# Side-chain replacements in a minibinder against a CENP-V/GFA protein

The target was a CENP-V/GFA domain-containing protein from Basidiomycota.

Target sequence: MPHTGSCLCGSVQIKIASSHKSQIACHCNDCQITSGSAHSTNILAKQSDVEFKGDSVKNYDSKAASGNTVTRVFCGNCGSALAHKSKAFGDSMAVQTGTLPDFRKIPFEAELFTKDRWTGLQAINDAAQKETM

Starting binder sequence: PSRREIWQMMMANMRQYMRDLAKEMRDELKKNGGKDAKKIRAEYKRRFAGLRDEFALIMAAYMP

The predicted pose of the binder on its target:
Amino acid sequence: MPHTGSCLCGSVQIKIASSHKSQIACHCNDCQITSGSAHSTNILAKQSDVEFKGDSVKNYDSKAASGNTVTRVFCGNCGSALAHKSKAFGDSMAVQTGTLPDFRKIPFEAELFTKDRWTGLQAINDAAQKETM
Amino acid sequence: PSRREIWQMMMANMRQYMRDLAKEMRDELKKNGGKDAKKIRAEYKRRFAGLRDEFALIMAAYMP
């Protein structure tokens, strides 16, 4: 199993069966709000390759500007962000890499929505820079 | 499927969702007999941009 982790309190255990050599930062406003930070950090994995095990897994649905539903998955006990999904992702989901210790050493391949990057941060070296997408 | 094939399927899906949204806008404009056309077009402009933005992450992950 290539990647494992947990939420802050440990009640949700996370397993990613797929192997990922890079991750993506997203600076959009929703990512800033939901992460409680300057950006999200993500991998795209098939939902069938992602396991969230534990009783405290919760969903929050919101409407994107398109009118489509975005589902955010989090730990209801400690608030740790786990993933988000929508129609646009099809059978995949965006997994938040902050809960996966492997990703402390895995490089960023891209930054998205860099027009919204906080002025106190610099571009990540060697990552593709996408102003909007 | 390859990364390129996945990316192509996602592009096709995005184009289809864009066509569906355009049809929805045309139906709404017709239903109102031209009334509120400026407001309706402005609303759908936001929705088109939002739909494009929703594909950003998954398209970046599979970029060939």

All structures and binding effects described here were computed rather than measured.

## p.Ile58Pro

Predicted affinity rose sharply with p.Ile58Pro, in the binder's second helix. Isoleucine had touched target Leu44 and Phe89. Proline kept only Phe89, while binder Tyr62 gained contact with target Leu44 and a hydrogen bond to target Ser92. Proline's constrained backbone may have adjusted the helix end to bring Tyr62 closer. This candidate became the incumbent.

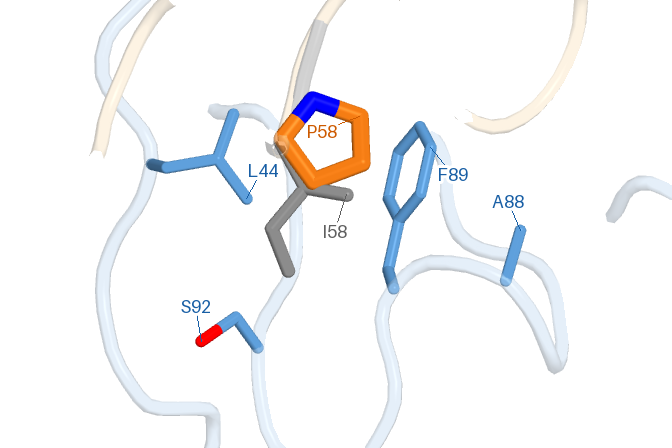
Binder p.Ile58Pro, with the old side chain gray, the new one orange, and target Leu44, Ala88, Phe89 and Ser92 blue. The close-ups each come from a single predicted structure, whose polar contacts are dashed; the text follows the consensus of the predictions, so the two can differ.

## p.Arg47Lys

The replacement p.Arg47Lys was predicted to be tolerated, with about the same affinity. Lysine still lay against target loop residue Ser66 but lost arginine's hydrogen bond to its backbone, suggesting that this bond contributed little. The incumbent stayed.

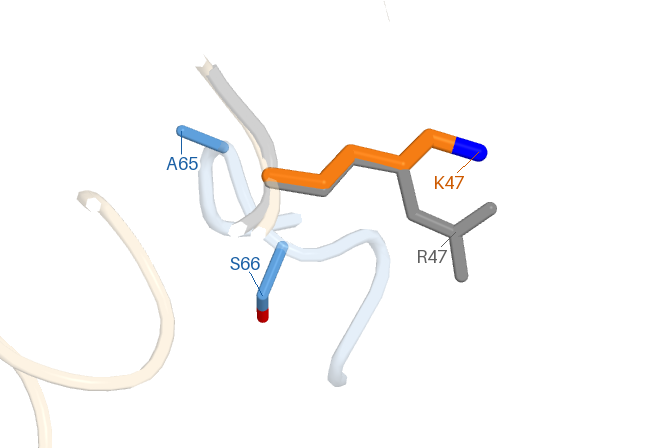
Binder p.Arg47Lys beside target Ala65 and Ser66.

## p.Arg52Ala and p.Glu54Gln

Together, p.Arg52Ala and p.Glu54Gln were predicted to be severely damaging. In the incumbent, Arg52 touched target Met133, while Glu54 met target Ala64 and hydrogen-bonded to target Ser66 and Asn68. The candidate could not be placed reliably. Neutral glutamine may have been a poorer hydrogen-bond acceptor, though neither replacement was isolated.

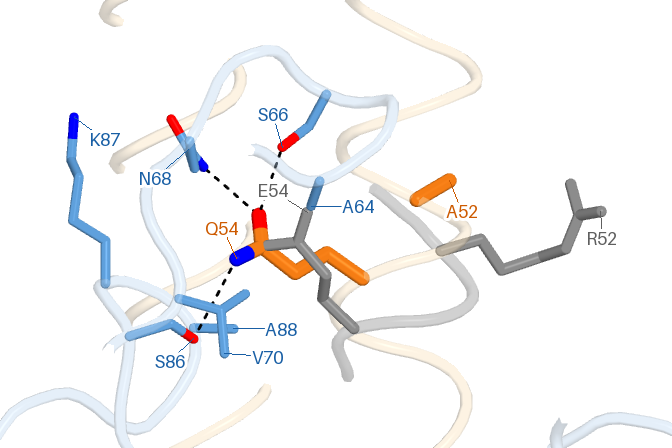
Binder p.Glu54Gln and p.Arg52Ala, with target Ala64, Ser66 and Asn68.

## p.Leu51Ser and p.Glu54Gln

Predicted affinity fell steeply with p.Leu51Ser and p.Glu54Gln, and no dependable complex emerged. Binder Leu51 had only grazed target Ser66 and Asn68, so the repeated loss of the charge at binder position 54 seemed the likelier cause.

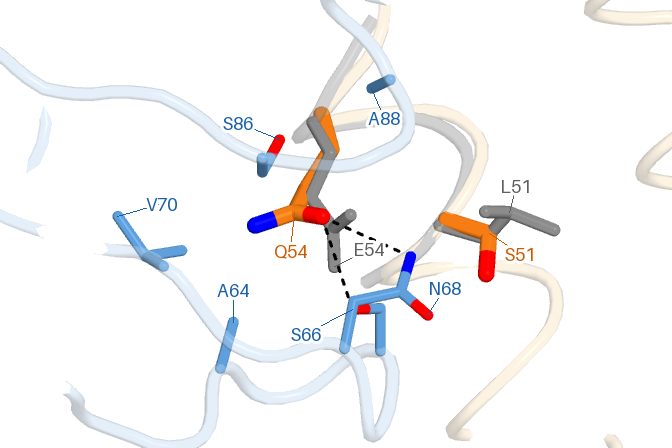
Binder p.Glu54Gln and p.Leu51Ser near target Ala64, Ser66 and Asn68.

## p.Arg47Trp and p.Gly50Ser

With p.Arg47Trp and p.Gly50Ser, predicted affinity was much lower. Tryptophan rested on target Ala65 instead of bonding to Ser66, and serine, like glycine, hardly reached that loop. Binder Tyr17 moved from target Lys87 to Ser66, and binder Tyr62 left target Leu44. The added bulk may have shifted the binder, at a cost that new contacts elsewhere did not repay.

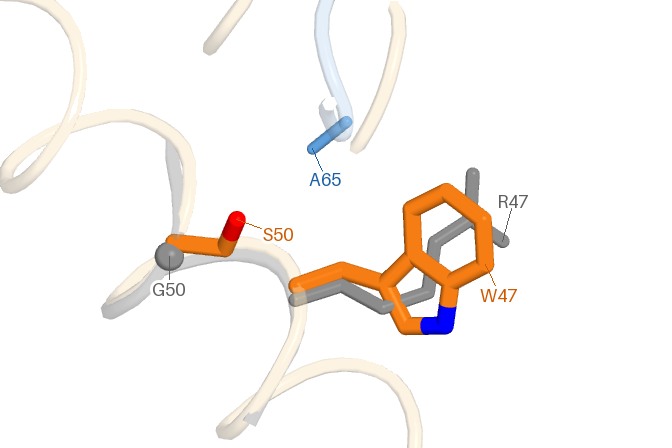
Binder p.Arg47Trp and p.Gly50Ser near target Ala65, with the old binder overlaid on the new pose.

## p.Leu57Glu, p.Ala60Ile and p.Ala61Lys

Combining p.Leu57Glu, p.Ala60Ile and p.Ala61Lys was predicted to be highly damaging. Binder Leu57 had nestled among target Ile24, Asn42, Phe89 and Leu112, where glutamate now hydrogen-bonded to target Asn42 and His84. The isoleucine reached more of the target and the lysine kept target Leu44, but binder Tyr62 lost its hydrogen bond. Burying a charge in a mostly hydrophobic pocket plausibly outweighed the added contacts.

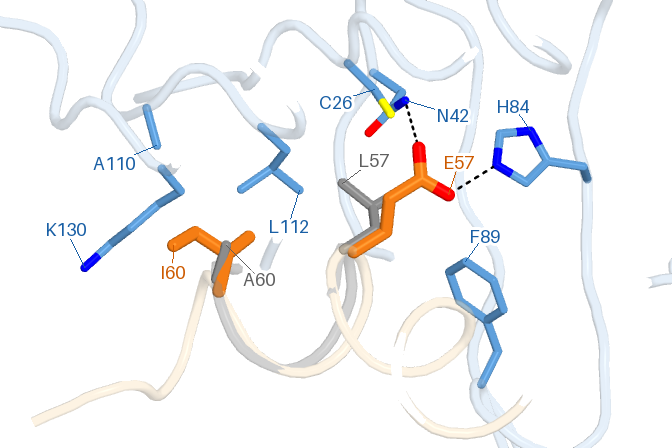
Binder p.Leu57Glu and p.Ala60Ile among target Asn42, His84, Phe89, Leu112 and Lys130.

## p.Glu54Gln, p.Leu57Gln and p.Tyr62Phe

The candidate carrying p.Glu54Gln, p.Leu57Gln and p.Tyr62Phe had far lower predicted affinity. It gave up the loop-binding charge, the hydrophobic pocket residue and the hydroxyl available to target Ser92. Without a trustworthy pose, these effects could not be separated.

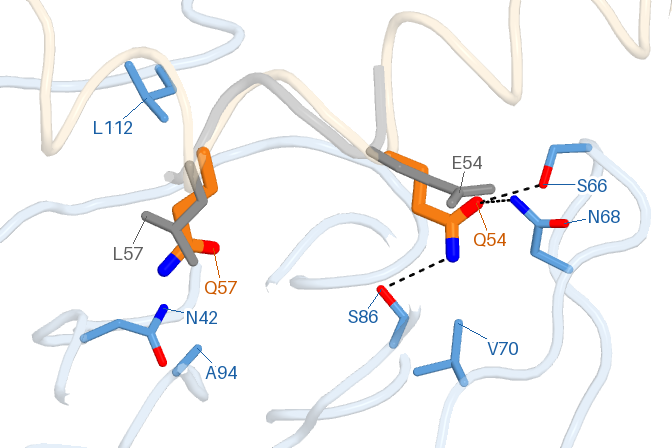
Binder p.Glu54Gln and p.Leu57Gln, with target Asn42, Ser66, Asn68 and Leu112.

## p.Glu54Asp and p.Met59Leu

The pair p.Glu54Asp and p.Met59Leu was predicted to be advantageous. Aspartate dropped the contact with target Ala64 but kept the hydrogen bonds to Ser66 and Asn68. Leucine only brushed target Met133, which methionine had leaned on, and binder Pro58 gained target Ala88. A shorter acid may have held the loop with less flexibility to lose, although leucine could also have contributed. Both replacements entered the incumbent.

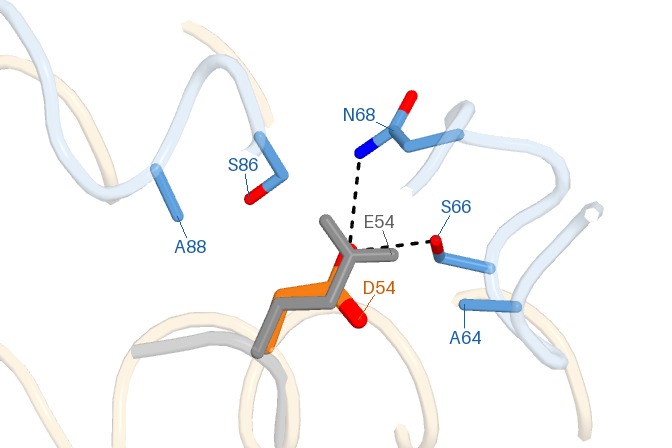
Binder p.Glu54Asp beside target Ala64, Ser66 and Asn68.

## p.Leu51Gln, p.Asp54Gln and p.Ala61Glu

A large fall in predicted affinity followed p.Leu51Gln, p.Asp54Gln and p.Ala61Glu, leaving the binder's placement uncertain. The acid facing target Ser66 and Asn68 was gone, and a charge replaced the alanine that had touched hydrophobic target Leu44. Either could have hurt.

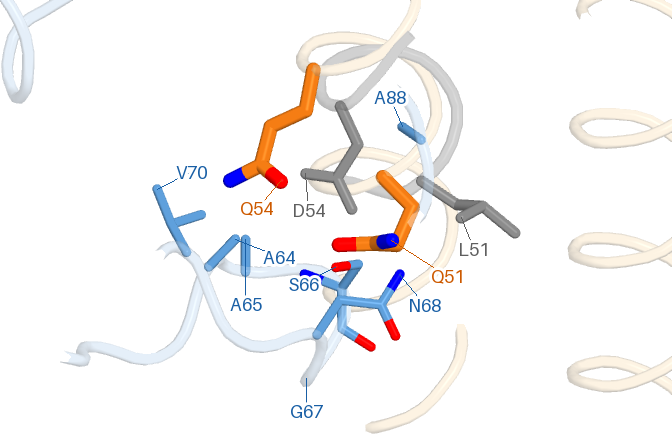
Binder p.Asp54Gln and p.Leu51Gln, overlaid on the earlier pose near target Ser66 and Asn68.

## p.Tyr17Glu, p.Arg47Ser and p.Ala56Trp

The replacements p.Tyr17Glu, p.Arg47Ser and p.Ala56Trp were predicted to be strongly damaging, and gave no convincing complex. Binder Ala56 had sat against target Phe113 and Met133, where tryptophan may not have fitted. The other replacements put contacts with target Lys87 and Ser66 at risk.

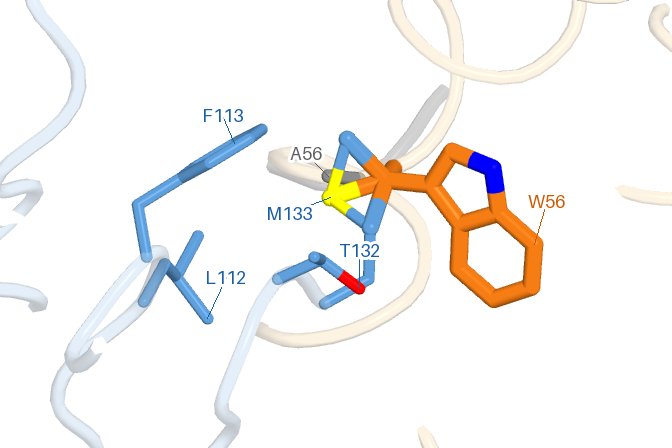
Binder p.Ala56Trp with target Leu112, Phe113, Thr132 and Met133.

## p.Arg46Ile and p.Asp54Ser

Predicted affinity was far lower after p.Arg46Ile and p.Asp54Ser, with no reliable binding arrangement. Binder Arg46 had merely skimmed target Ala65, which suggested that the main problem was short, neutral serine standing in for the aspartate.

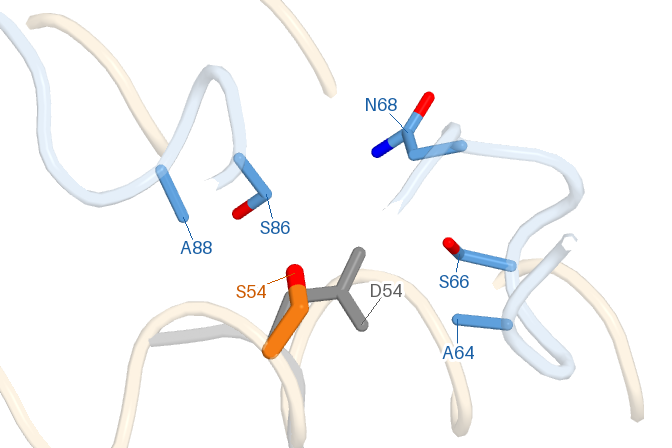
Binder p.Asp54Ser, superimposed on the earlier pose beside target Ser66 and Asn68.

## p.Arg3Lys, p.Met10Phe and p.Tyr17Leu

In the binder's first helix, p.Arg3Lys, p.Met10Phe and p.Tyr17Leu raised predicted affinity. Lysine lost arginine's salt bridge to target Glu109, while phenylalanine and leucine preserved contacts with target Phe89 and Lys87, respectively. Binder Leu57 gained target Ala94, though binder Pro58 left target Ala88 and binder Tyr62 lost its bond to target Ser92. Aromatic packing against Phe89 may have helped, but the contacts did not clearly explain the gain. This candidate became the incumbent.

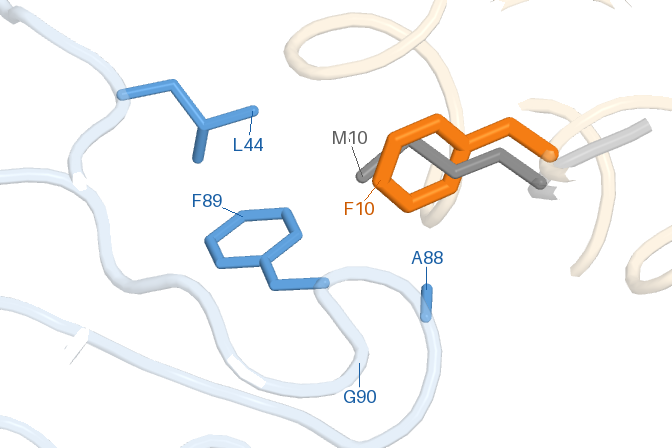
Binder p.Met10Phe near target Leu44, Ala88, Phe89 and Gly90.

## p.Leu17Gly, p.Arg52Met and p.Leu57Met

Predicted affinity was essentially unchanged by p.Leu17Gly, p.Arg52Met and p.Leu57Met. Binder Met57, flexible and hydrophobic, touched the same pocket residues as leucine. Glycine gave up target Lys87, while binder Met52 settled against target Met133. These effects may have been small or may have cancelled, and the incumbent was retained.

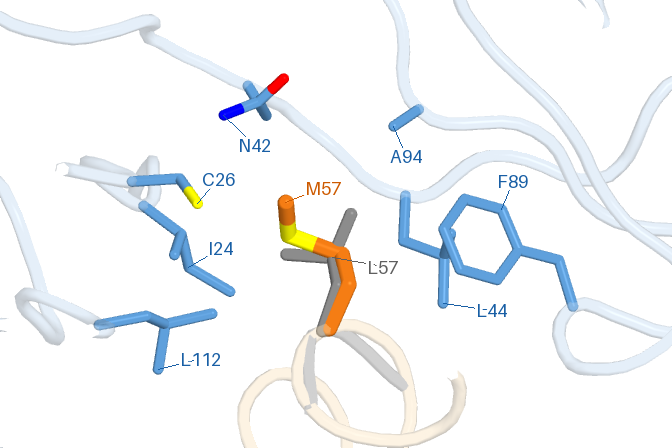
Binder p.Leu57Met among target Ile24, Asn42, Phe89, Ala94 and Leu112.

## p.Asp54Thr

On its own, p.Asp54Thr was predicted to be severely damaging. Threonine lost the hydrogen bonds to target Ser66 and Asn68 and made only glancing contacts. This single replacement gave direct support to the inference that the loop needed a carboxylate, for which a hydroxyl was no substitute.

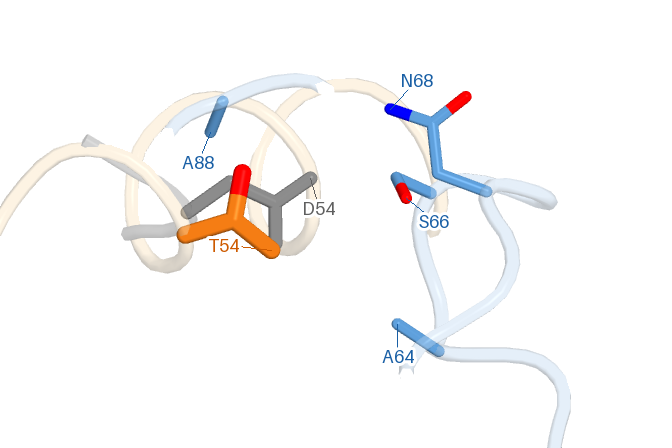
Binder p.Asp54Thr with target Ala64, Ser66, Asn68 and Ala88.

## p.Arg46Met, p.Asp54Pro and p.Tyr62Phe

With p.Arg46Met, p.Asp54Pro and p.Tyr62Phe, predicted affinity fell a long way, and the pose was unresolved. Proline's side chain could not hydrogen-bond to target Ser66 or Asn68, and it may also have distorted the binder's helix. The other replacements' share was unclear.

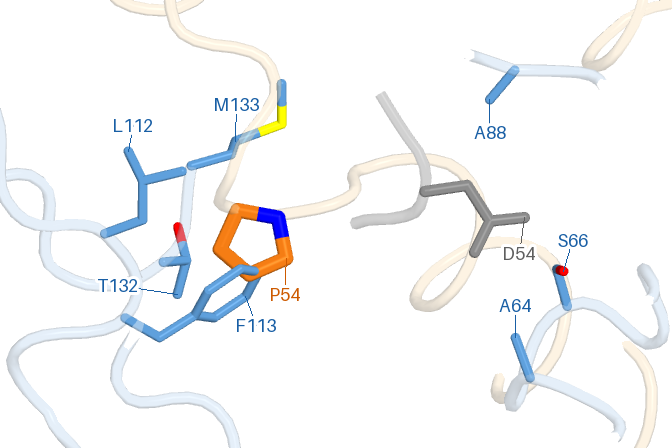
Binder p.Asp54Pro, laid over the earlier pose with target Ala64, Ser66 and Ala88.

## p.Asp54Phe and p.Ala56Ile

Pairing p.Asp54Phe with p.Ala56Ile gave much lower predicted affinity and no credible placement. A nonpolar ring replaced the hydrogen-bonding acid, and branched isoleucine may have crowded target Phe113 and Met133.

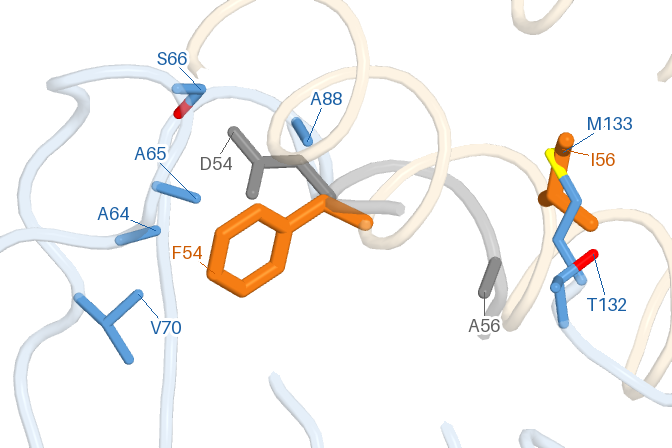
Binder p.Asp54Phe and p.Ala56Ile, overlaid on the earlier pose with target Ala64, Ser66 and Met133.

## p.Phe10Ile and p.Leu51Tyr

The combination of p.Phe10Ile and p.Leu51Tyr was predicted to be very damaging. Tyrosine kept target Ser66 and added a hydrogen bond to target Asn68, but isoleucine lost phenylalanine's contact with target Phe89. That lost packing, or extra bulk beside the loop, could have outweighed the new bond.

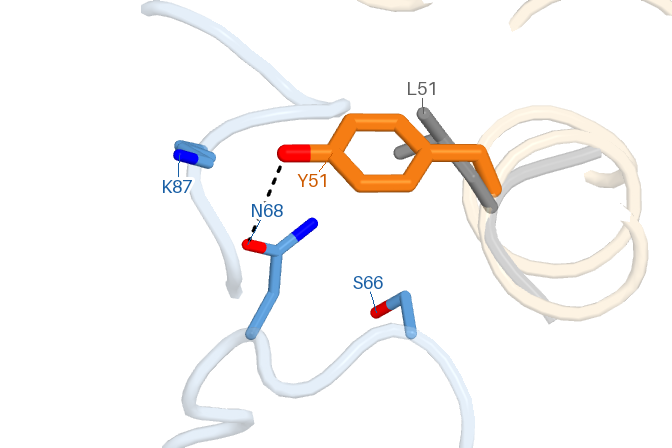
Binder p.Leu51Tyr near target Ser66, Asn68 and Lys87.

## p.Asp54Glu and p.Leu57Phe

Predicted affinity fell with p.Asp54Glu and p.Leu57Phe. Glutamate kept the loop hydrogen bonds, and phenylalanine added target Ile43 and Leu44 to the pocket contacts, so no lost contact explained the result. The ring may have fitted too tightly, or the longer acid may have been less suitable.

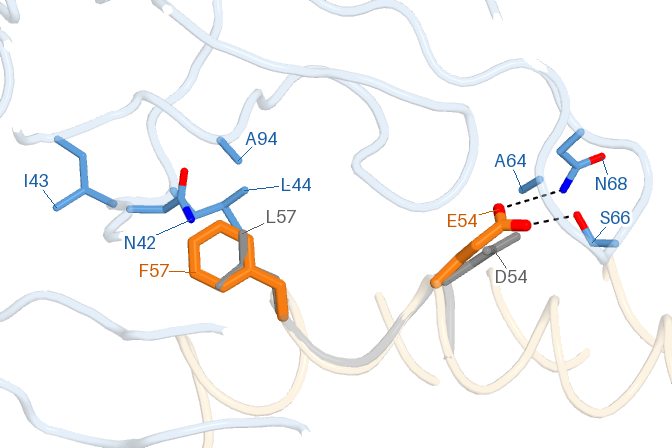
Binder p.Leu57Phe and p.Asp54Glu, with target Ile43, Leu44, Ser66 and Asn68.

## The resulting design

The best design carried p.Arg3Lys, p.Met10Phe, p.Tyr17Leu, p.Glu54Asp, p.Ile58Pro and p.Met59Leu. Its interface was modelled with confidence, and its predicted affinity was far higher than the starting binder's.

Final binder sequence: PSKREIWQMFMANMRQLMRDLAKEMRDELKKNGGKDAKKIRAEYKRRFAGLRDDFALPLAAYMP

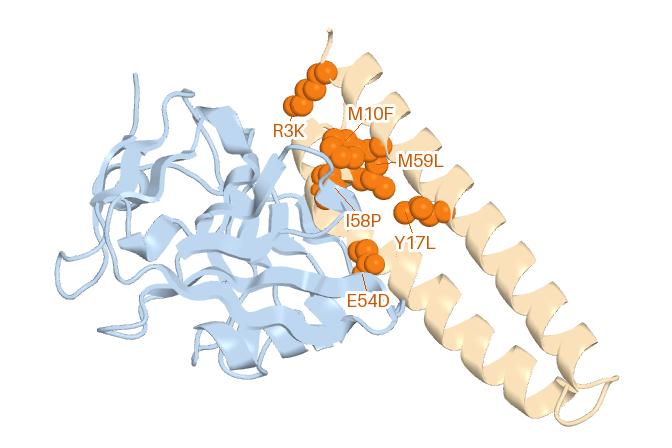
The whole final complex, with the target pale blue, the binder pale orange and side chains that differ from the start as orange spheres.

## What this target wants from a binder

Above all, the predictions favored an acid at binder position 54, hydrogen-bonded to target Ser66 and Asn68. Every candidate without one fared far worse. Aspartate looked preferable to glutamate, though they were never compared alone.

Hydrophobic packing appeared to carry much of the rest. The predictions favored leucine at binder position 57, or possibly methionine, in the pocket around target Ile24, Phe89 and Leu112. Against target Phe89, they favored binder Pro58, the only gain traced to a single replacement, and less certainly binder Phe10. Arginine and lysine both suited binder position 47.

Combined replacements suggested, more tentatively, keeping alanines at binder positions 56, 60 and 61, and avoiding polar residues at 57 and large rings at 47, 51 and 57. Extra contacts alone did not ensure higher predicted affinity.